The starting design was a nanobody of 113 residues, modelled against a dinitrogenase iron-molybdenum cofactor biosynthesis protein from Spirochaetota. It lay across a strand of the target and reached a loop and a helix nearby. The structures described here were predicted, and every binding outcome was computed from them rather than measured.

The target sequence was: MKTAIPTNDKISISNVFGRAEYFAIFDESGIVEILDNRENAKLPGGAGINTAQALIKNEVNRIITIDFGPKAKDTIKDRNIEVIMVKEEKTINDLIKQYK

The starting nanobody, numbered sequentially rather than by an antibody scheme, was: EVQLVESGGGVVQPGGSLRLSCVASRIIFSDSIFAWYRQTPGNQRDWLATILIGGETNYADSVKGRFTVSRDNAKNTVYLQMNSLRPEDTALYYCRDVVTGYWGQGTLVTVSS

This is the structural model for those sequences.
Amino acid sequence: MKTAIPTNDKISISNVFGRAEYFAIFDESGIVEILDNRENAKLPGGAGINTAQALIKNEVNRIITIDFGPKAKDTIKDRNIEVIMVKEEKTINDLIKQYK
Amino acid sequence: EVQLVESGGGVVQPGGSLRLSCVASRIIFSDSIFAWYRQTPGNQRDWLATILIGGETNYADSVKGRFTVSRDNAKNTVYLQMNSLRPEDTALYYCRDVVTGYWGQGTLVTVSS
């Protein structure tokens, strides 16, 4: 299972999804990739759609995020991707330990 | 090009210790995340440990309590301290820069009497 966490600093979860600069991607083997999302984050519109598409392309099965907009939700519709909403800022390491 | 050079491998008796080093060049070391892996012949690379930018660490269950990953940003170096070594720890050990995806060439550890 591949889980993606939006981040701007590679340390903490970002408050935003589509305009996050990076995604930390982890599985049972720990962090397997830092996805560079800066091209999508800079888009004048459609950042949420394009970011969601990038996660689909990277075979992400689960997203842990503070924010998740309706355009991103529509983009992952019918894709068997779980979205876990969290309400407070946490470190990526704490989230990995909690959700494995 | 990013370059990662592992060293410190060798032959050690069971119960012994080794410290591996990974010197990184042509990257902004303090902005990267490093992981250690190992590989035995005929198998895929197994993840062992990750050290994040802030120094936080995560370990595979098979090595937790025996292996410690650390980093020295001033020396552009990641370390893997391996204690209580066992014959099954015999492998080629790799350092990886998770942000760029680059791998080192590996250093061989043999645990044998």
């Amino acid at each position: 299972m591949k889980t993606a966490i939006p981040t701007n600093d590679k340390i903490s979860i970002s408050n935003v999804f589509g305009r996050a600069e990076y995604f930390a991607i982890f599985d049972e083997s720990g962090i397997v990739e830092i996805l560079d999302n800066r091209e999508n984050a800079k888009l004048p519109g459609g950042a949420g759609i394009n970011t969601a598409q990038a996660l689909i392309k990277n075979e992400v099965n689960r997203i842990i995020t503070i924010d998740f907009g309706p355009k991103a939700k529509d983009t992952i519709k019918d894709r068997n991707i779980e979205v876990i909403m969290v309400k407070e800022e946490k470190t990526i390491n704490d989230l990995i330990k909690q959700y494995k | 090009e990013v370059q990662l050079v592992e060293s410190g491998g060798g032959v050690v008796q069971p119960g012994g210790s080794l410290r591996l080093s990974c010197v990184a060049s042509r990257i902004i070391f303090s902005d990267s995340i490093f992981a250690w892996y190992r590989q035995t012949p005929g198998n895929q690379r197994d993840w062992l440990a990750t050290i994040l930018i802030g120094g936080e660490t995560n370990y595979a269950d098979s090595v937790k309590g025996r292996f410690t990953v650390s980093r020295d940003n001033a020396k552009n170096t990641v370390y893997l301290q391996m204690n209580s070594l066992r014959p099954e720890d015999t492998a080629l050990y790799y350092c990886r820069d998770v942000v760029t995806g680059y791998w080192g060439q590996g250093t061989l550890v043999t645990v044998s009497s």

Along the target strand, Ile33 of the binder's CDR1 rested against Ile34. In CDR3, Arg96 hydrogen-bonded to the backbone of target Val32, Val98 lay against target Ile31 and Glu33, and Val99 met target Lys10 and Ile34. Framework Trp47 covered target Ser29 and Gly30, with a hydrogen bond to the Ser29 backbone. In CDR2, Ile53 touched the target loop at Lys10 and Ile11, while Leu52, Glu56 and the backbone of Thr57 gathered around Asn93 of the target helix.

The first mutant, E56D, shortened the acidic side chain that lay against target Asn93. Were the binder to take on this mutation, the predicted result would be essentially no change in binding. Aspartate kept the contact, suggesting that the extra reach of glutamate added little. The starting design was retained.

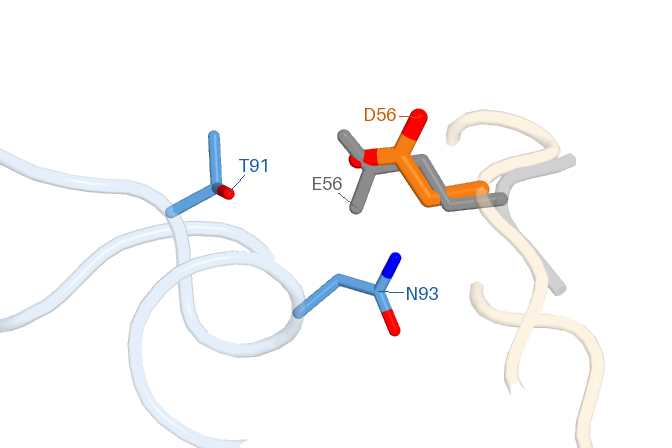
E56D beside target Thr91 and Asn93, with the old side chain in gray, the new one in orange and target residues in blue. Each close-up shows one of several predicted models, with close polar atoms joined by dashes; some don't hold up in repeat predictions, and the text doesn't count them.

T50A removed the hydroxyl and a methyl group from binder Thr50, which only grazed target Ile31. Under this mutation, interaction with the target was predicted to be favoured. Ala50 itself remained marginal, but binder Ile33 now reached target Ile31 and binder Asn58 hydrogen-bonded to target Lys100, while binder Val98 lost its contact with Ile31. The smaller residue may have let its neighbours settle differently. T50A was carried forward.

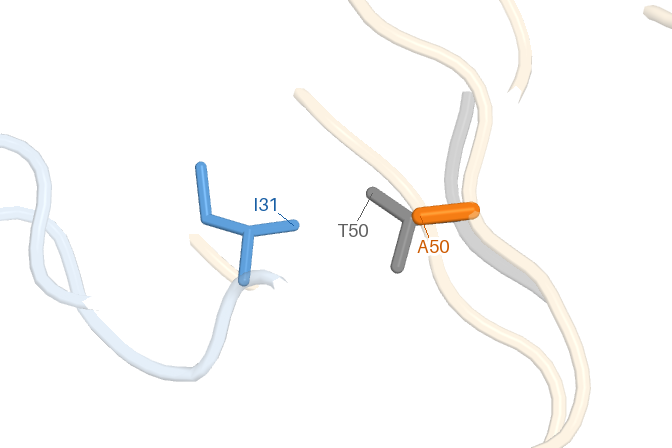
T50A beside target Ile31.

V98A trimmed the CDR3 valine that still rested on target Glu33. In this mutant, the modelled association was far weaker than in the best design so far. No reliable binding arrangement emerged, so new contacts could not be assigned. The two methyl groups of valine probably provided packing against the strand that alanine could not supply.

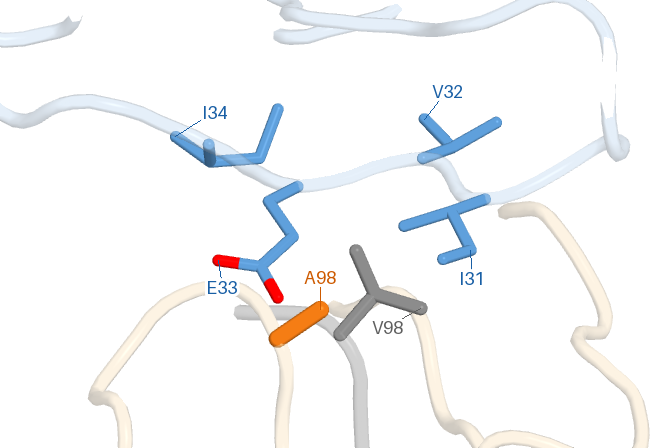
V98A along the target strand from Ile31 to Ile34.

E56T replaced the binder glutamate beside target Asn93 with a shorter, neutral residue. Were the binder to adopt it, the expected result would be a large loss of binding. The nanobody could not be placed with confidence. Since the short aspartate had been tolerated, albeit before T50A, the branching of threonine next to the backbone was a likelier cause than length.

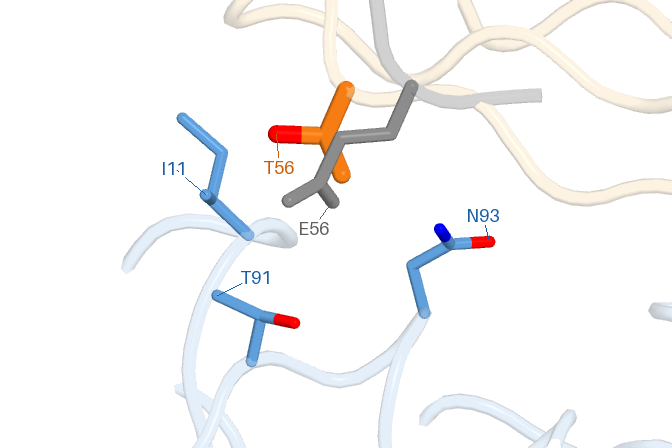
E56T with target Ile11, Thr91 and Asn93.

V98G removed altogether the binder side chain that lay on target Glu33. Under this mutation, the computed interaction was strongly disfavoured. As with alanine, the position of the binder became uncertain, consistent with a need for nonpolar bulk here. Glycine may also have loosened the short CDR3.

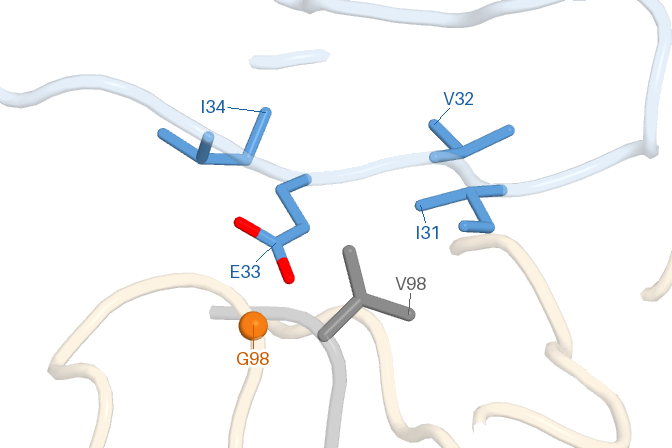
V98G with target Ile31, Val32, Glu33 and Ile34.

D31A took the carboxylate from Asp31 in CDR1, which made only glancing contact with target Lys10. The mutant was predicted to bind far more weakly than the best design so far, and it yielded no dependable model of the complex. So small a contact did not explain the loss, although attraction to lysine can act without close packing, and aspartate may have helped to shape the loop.

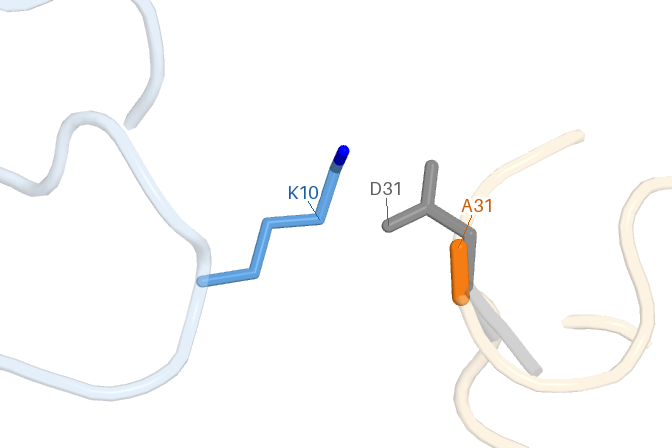
D31A near target Lys10.

I53R put a long, positively charged side chain where the binder's isoleucine had met target Lys10 and Ile11. Were this mutation introduced, the predicted result would be much poorer binding. No convincing bound orientation was found. Arginine probably sacrificed a compact hydrophobic contact, and it may also have been repelled by the lysine.

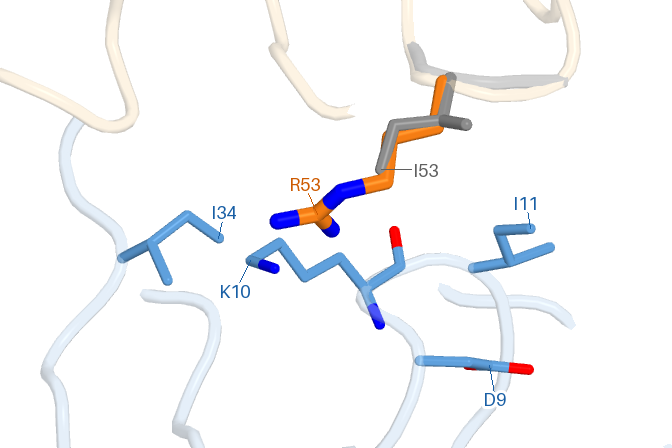
I53R, laid onto the earlier design's pose, with target Asp9, Lys10, Ile11 and Ile34.

T57Y placed an aromatic ring on the CDR2 residue whose backbone hydrogen-bonded to target Asn93. Under this mutation, the modelled interaction was disfavoured. The backbone bond survived, so the contacts did not account for the decline. Threonine may simply have suited the local conformation better.

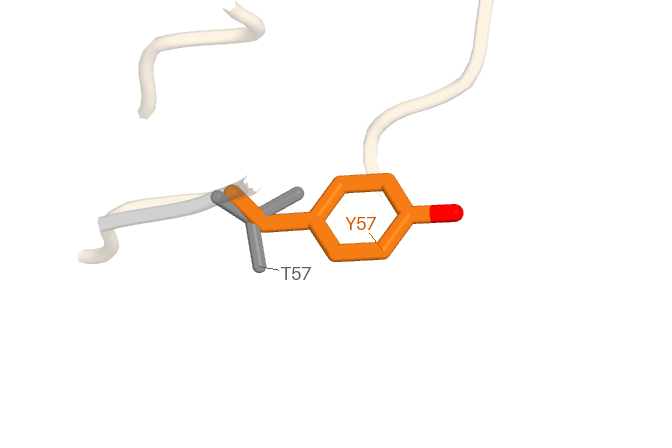
T57Y, with no target residue close enough to be drawn.

V98I added one carbon to the binder valine lying against target Glu33. In this mutant, predicted binding was stronger than in the best design so far. Ile98 spread across target Ile31, Val32 and Glu33. Together with the alanine and glycine results, this suggested that the strand rewarded a side chain large enough to cover its surface. V98I was kept alongside T50A.

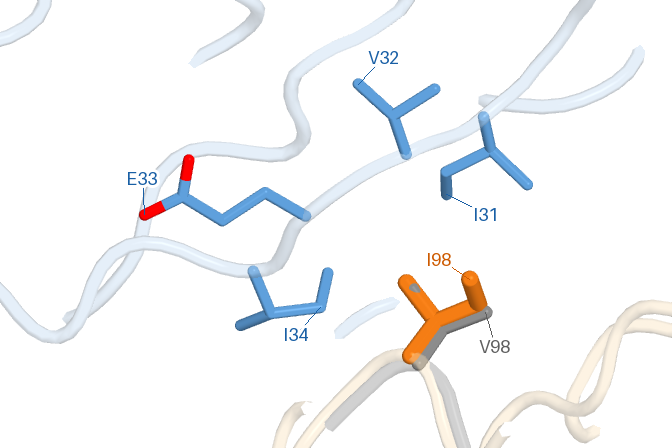
V98I along the target strand from Ile31 to Ile34.

N58V exchanged the binder amide that hydrogen-bonded to target Lys100 for a branched hydrocarbon. Were the binder to carry it, a severe loss of binding would be expected. The resulting complex was too uncertain to interpret. A valine side chain cannot accept a hydrogen bond from lysine, and the loss of that polar link was a plausible cause.

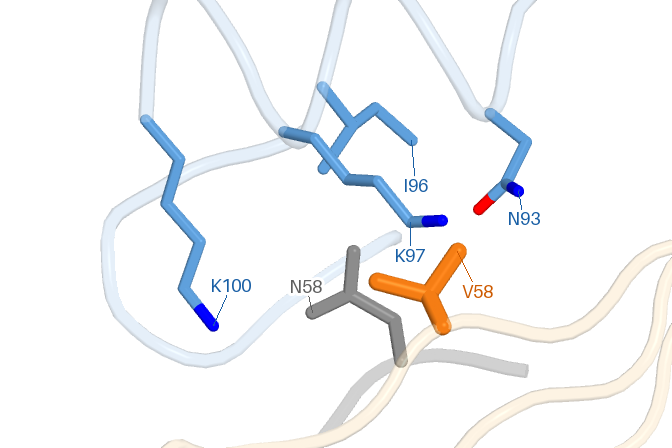
N58V with target Asn93, Ile96, Lys97 and Lys100.

I33Y introduced a phenol ring where the CDR1 isoleucine nestled against target Ile31 and Ile34. Under this mutation, interaction was predicted to be heavily disfavoured. The binder no longer had a well-defined place on the target. The aliphatic patch probably could not accommodate a larger, rigid side chain with a polar tip.

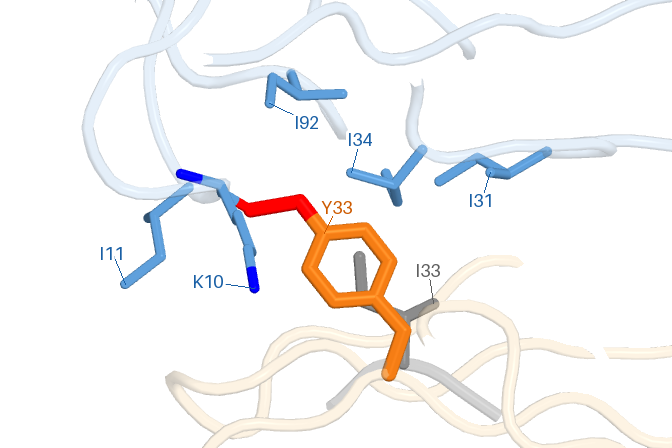
I33Y among target Lys10, Ile11, Ile31, Ile34 and Ile92.

E56A reduced the binder glutamate beside target Asn93 to a methyl side chain. In this mutant, the computed association was stronger than in the best design so far. Ala56 still touched Asn93, so the contact did not require a long or charged residue. Alanine may have preserved it without the cost of confining a flexible acid or fitting the branch of threonine. E56A joined T50A and V98I.

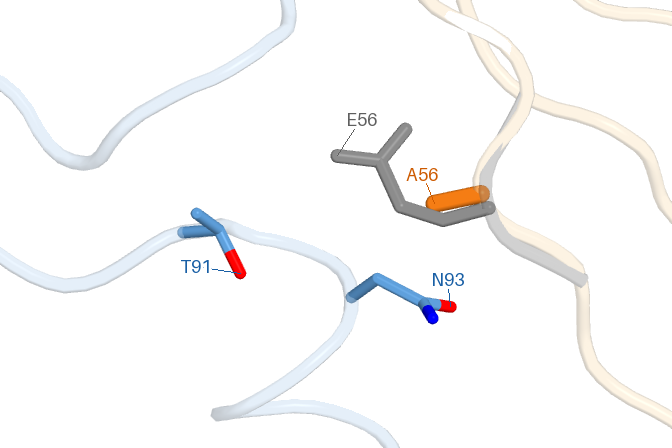
E56A beside target Thr91 and Asn93.

L52I moved the branch point of the CDR2 leucine that leaned on target Asn93. Were the binder to take on this isomer, the predicted result would be a large drop in binding. No trustworthy placement was obtained. Because size and hydrophobicity were nearly unchanged, the particular shape of leucine appeared to matter.

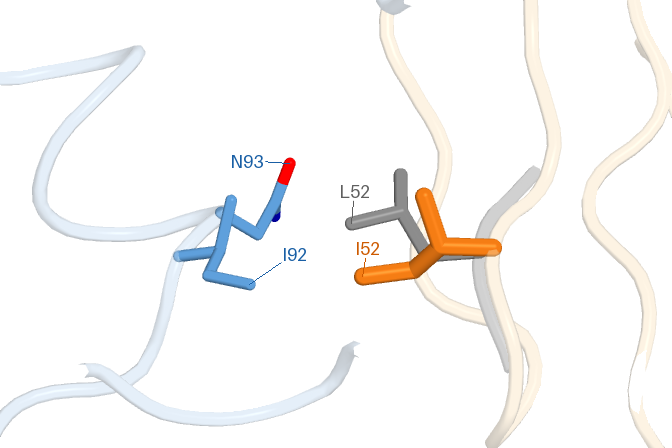
L52I beside target Ile92 and Asn93.

D31A was then tested on the design carrying three mutations, where binder Asp31 again only brushed target Lys10. Under this mutation, the modelled interaction was disfavoured, though less severely than before. This time the complex remained defined, with Ala31 just skimming Lys10. The improved interface may have cushioned the change, but aspartate was preferred in both backgrounds.

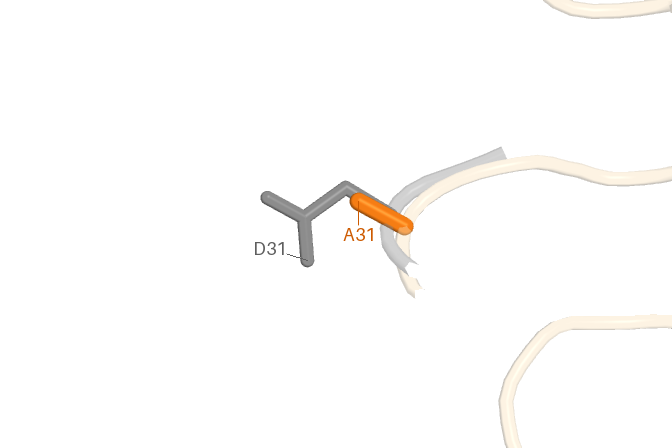
D31A, with no target residue near enough to be shown.

A56L enlarged the binder alanine that touched target Asn93. In this mutant, predicted binding was far weaker than in the best design so far. Leu56 kept the contact and binder Ile98 gained one with target Ile31, but hydrogen bonds were lost from binder Trp47 to the Ile31 backbone and from binder Asn58 to Asn93. The bulky hydrophobic residue seemed to have shifted the nanobody at the expense of polar contacts elsewhere.

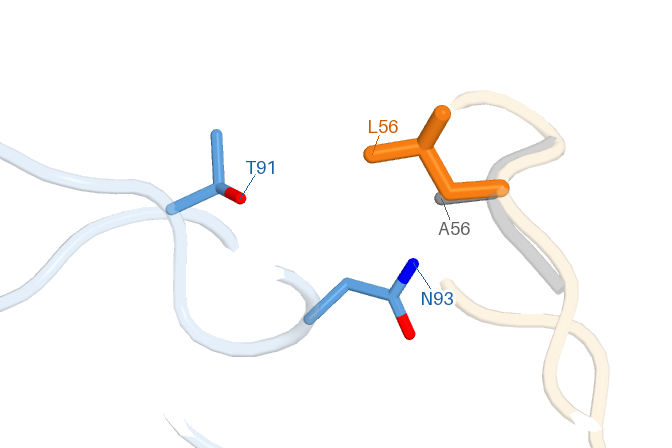
A56L beside target Thr91 and Asn93.

L52R replaced the binder leucine against target Asn93 with a longer, charged residue. Were it adopted, the expected result would be a steep loss of binding. The prediction gave no credible arrangement of the two proteins. Taken with L52I, this pointed to a closely fitted site that suited neither altered branching nor a guanidinium group.

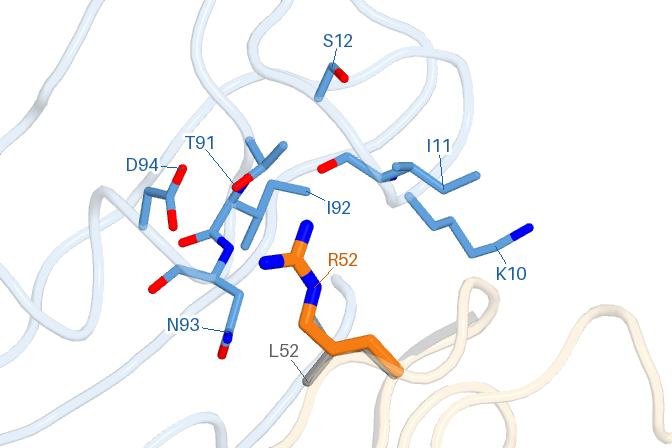
L52R, laid onto the earlier design's pose, with target Lys10 to Ser12 and Thr91 to Asp94.

V99L lengthened the CDR3 valine that met target Lys10 and Ile34. Under this mutation, the computed interaction was greatly disfavoured, and the binding geometry was left unresolved. An extra carbon had helped at neighbouring position 98, but here the added length or the shifted branch probably spoiled the fit.

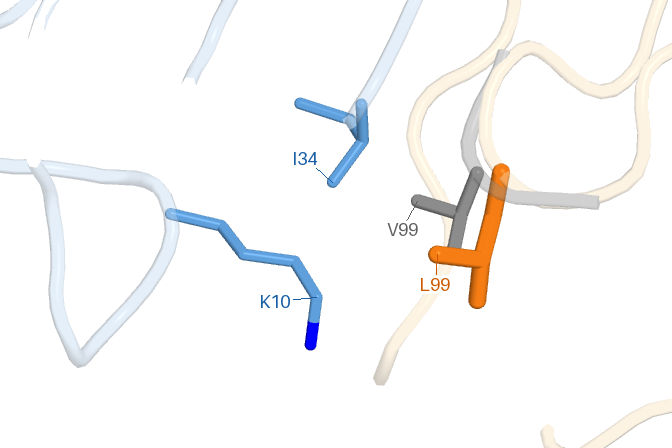
V99L with target Lys10 and Ile34.

I53Y substituted an aromatic residue for the binder isoleucine on target Lys10 and Ile11. In this mutant, modelled binding was much weaker than in the best design so far. Its contacts could not be established reliably. Since neutral tyrosine and charged arginine had both fared badly, excess size or the loss of isoleucine's shape was a better common explanation than charge alone.

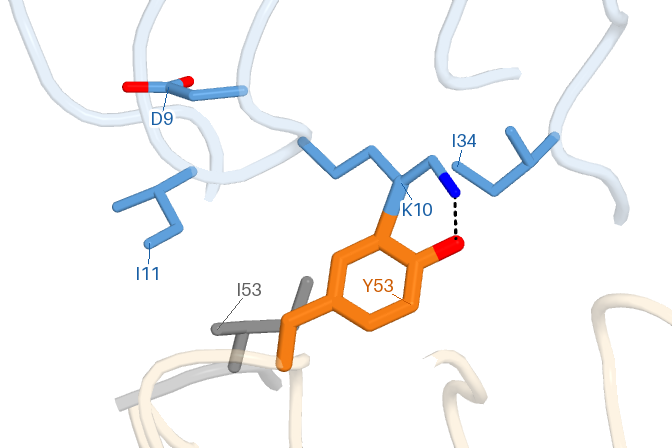
I53Y with target Asp9, Lys10, Ile11 and Ile34.

The best design overall was T50A/E56A/V98I, which had a confidently modelled interface and was predicted to bind far better than the starting nanobody.

Its sequence was: EVQLVESGGGVVQPGGSLRLSCVASRIIFSDSIFAWYRQTPGNQRDWLAAILIGGATNYADSVKGRFTVSRDNAKNTVYLQMNSLRPEDTALYYCRDIVTGYWGQGTLVTVSS

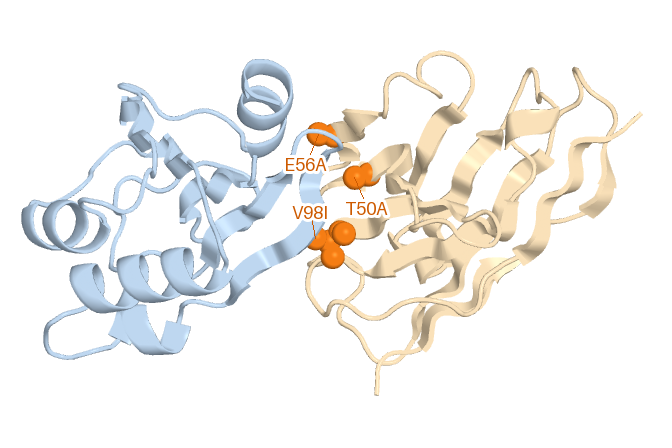
The whole final complex, with the target in pale blue, the binder in pale orange and the side chains that differ from the start as orange spheres.

The predictions favoured a binder that covered the target's strand and loop with closely fitted aliphatic side chains: Ile33 on target Ile31 and Ile34, Ile53 on target Lys10 and Ile11, Val99 on target Lys10 and Ile34, and Ile98 on target Val32 and Glu33. Hydrogen bonds accompanied this packing, running from binder Trp47, Arg96 and the Ile98 backbone to the target backbone at Ile31, Val32 and Ile34, respectively, although Trp47 and Arg96 were never varied. Around target Asn93, the preferred binder residues were leucine at 52, a small alanine at 56, threonine at 57 with its backbone hydrogen bond, and a polar asparagine at 58. That asparagine bonded to both Asn93 and target Lys100, and the backbone of binder Tyr59 also engaged Lys100.

At the margins of the interface, the predictions favoured alanine at binder position 50 and aspartate at 31, though neither made much direct contact. They argued against shrinking position 98, placing larger residues at 33, 53 or 99, reshaping Leu52, putting threonine or leucine at 56 or tyrosine at 57, and making position 58 nonpolar.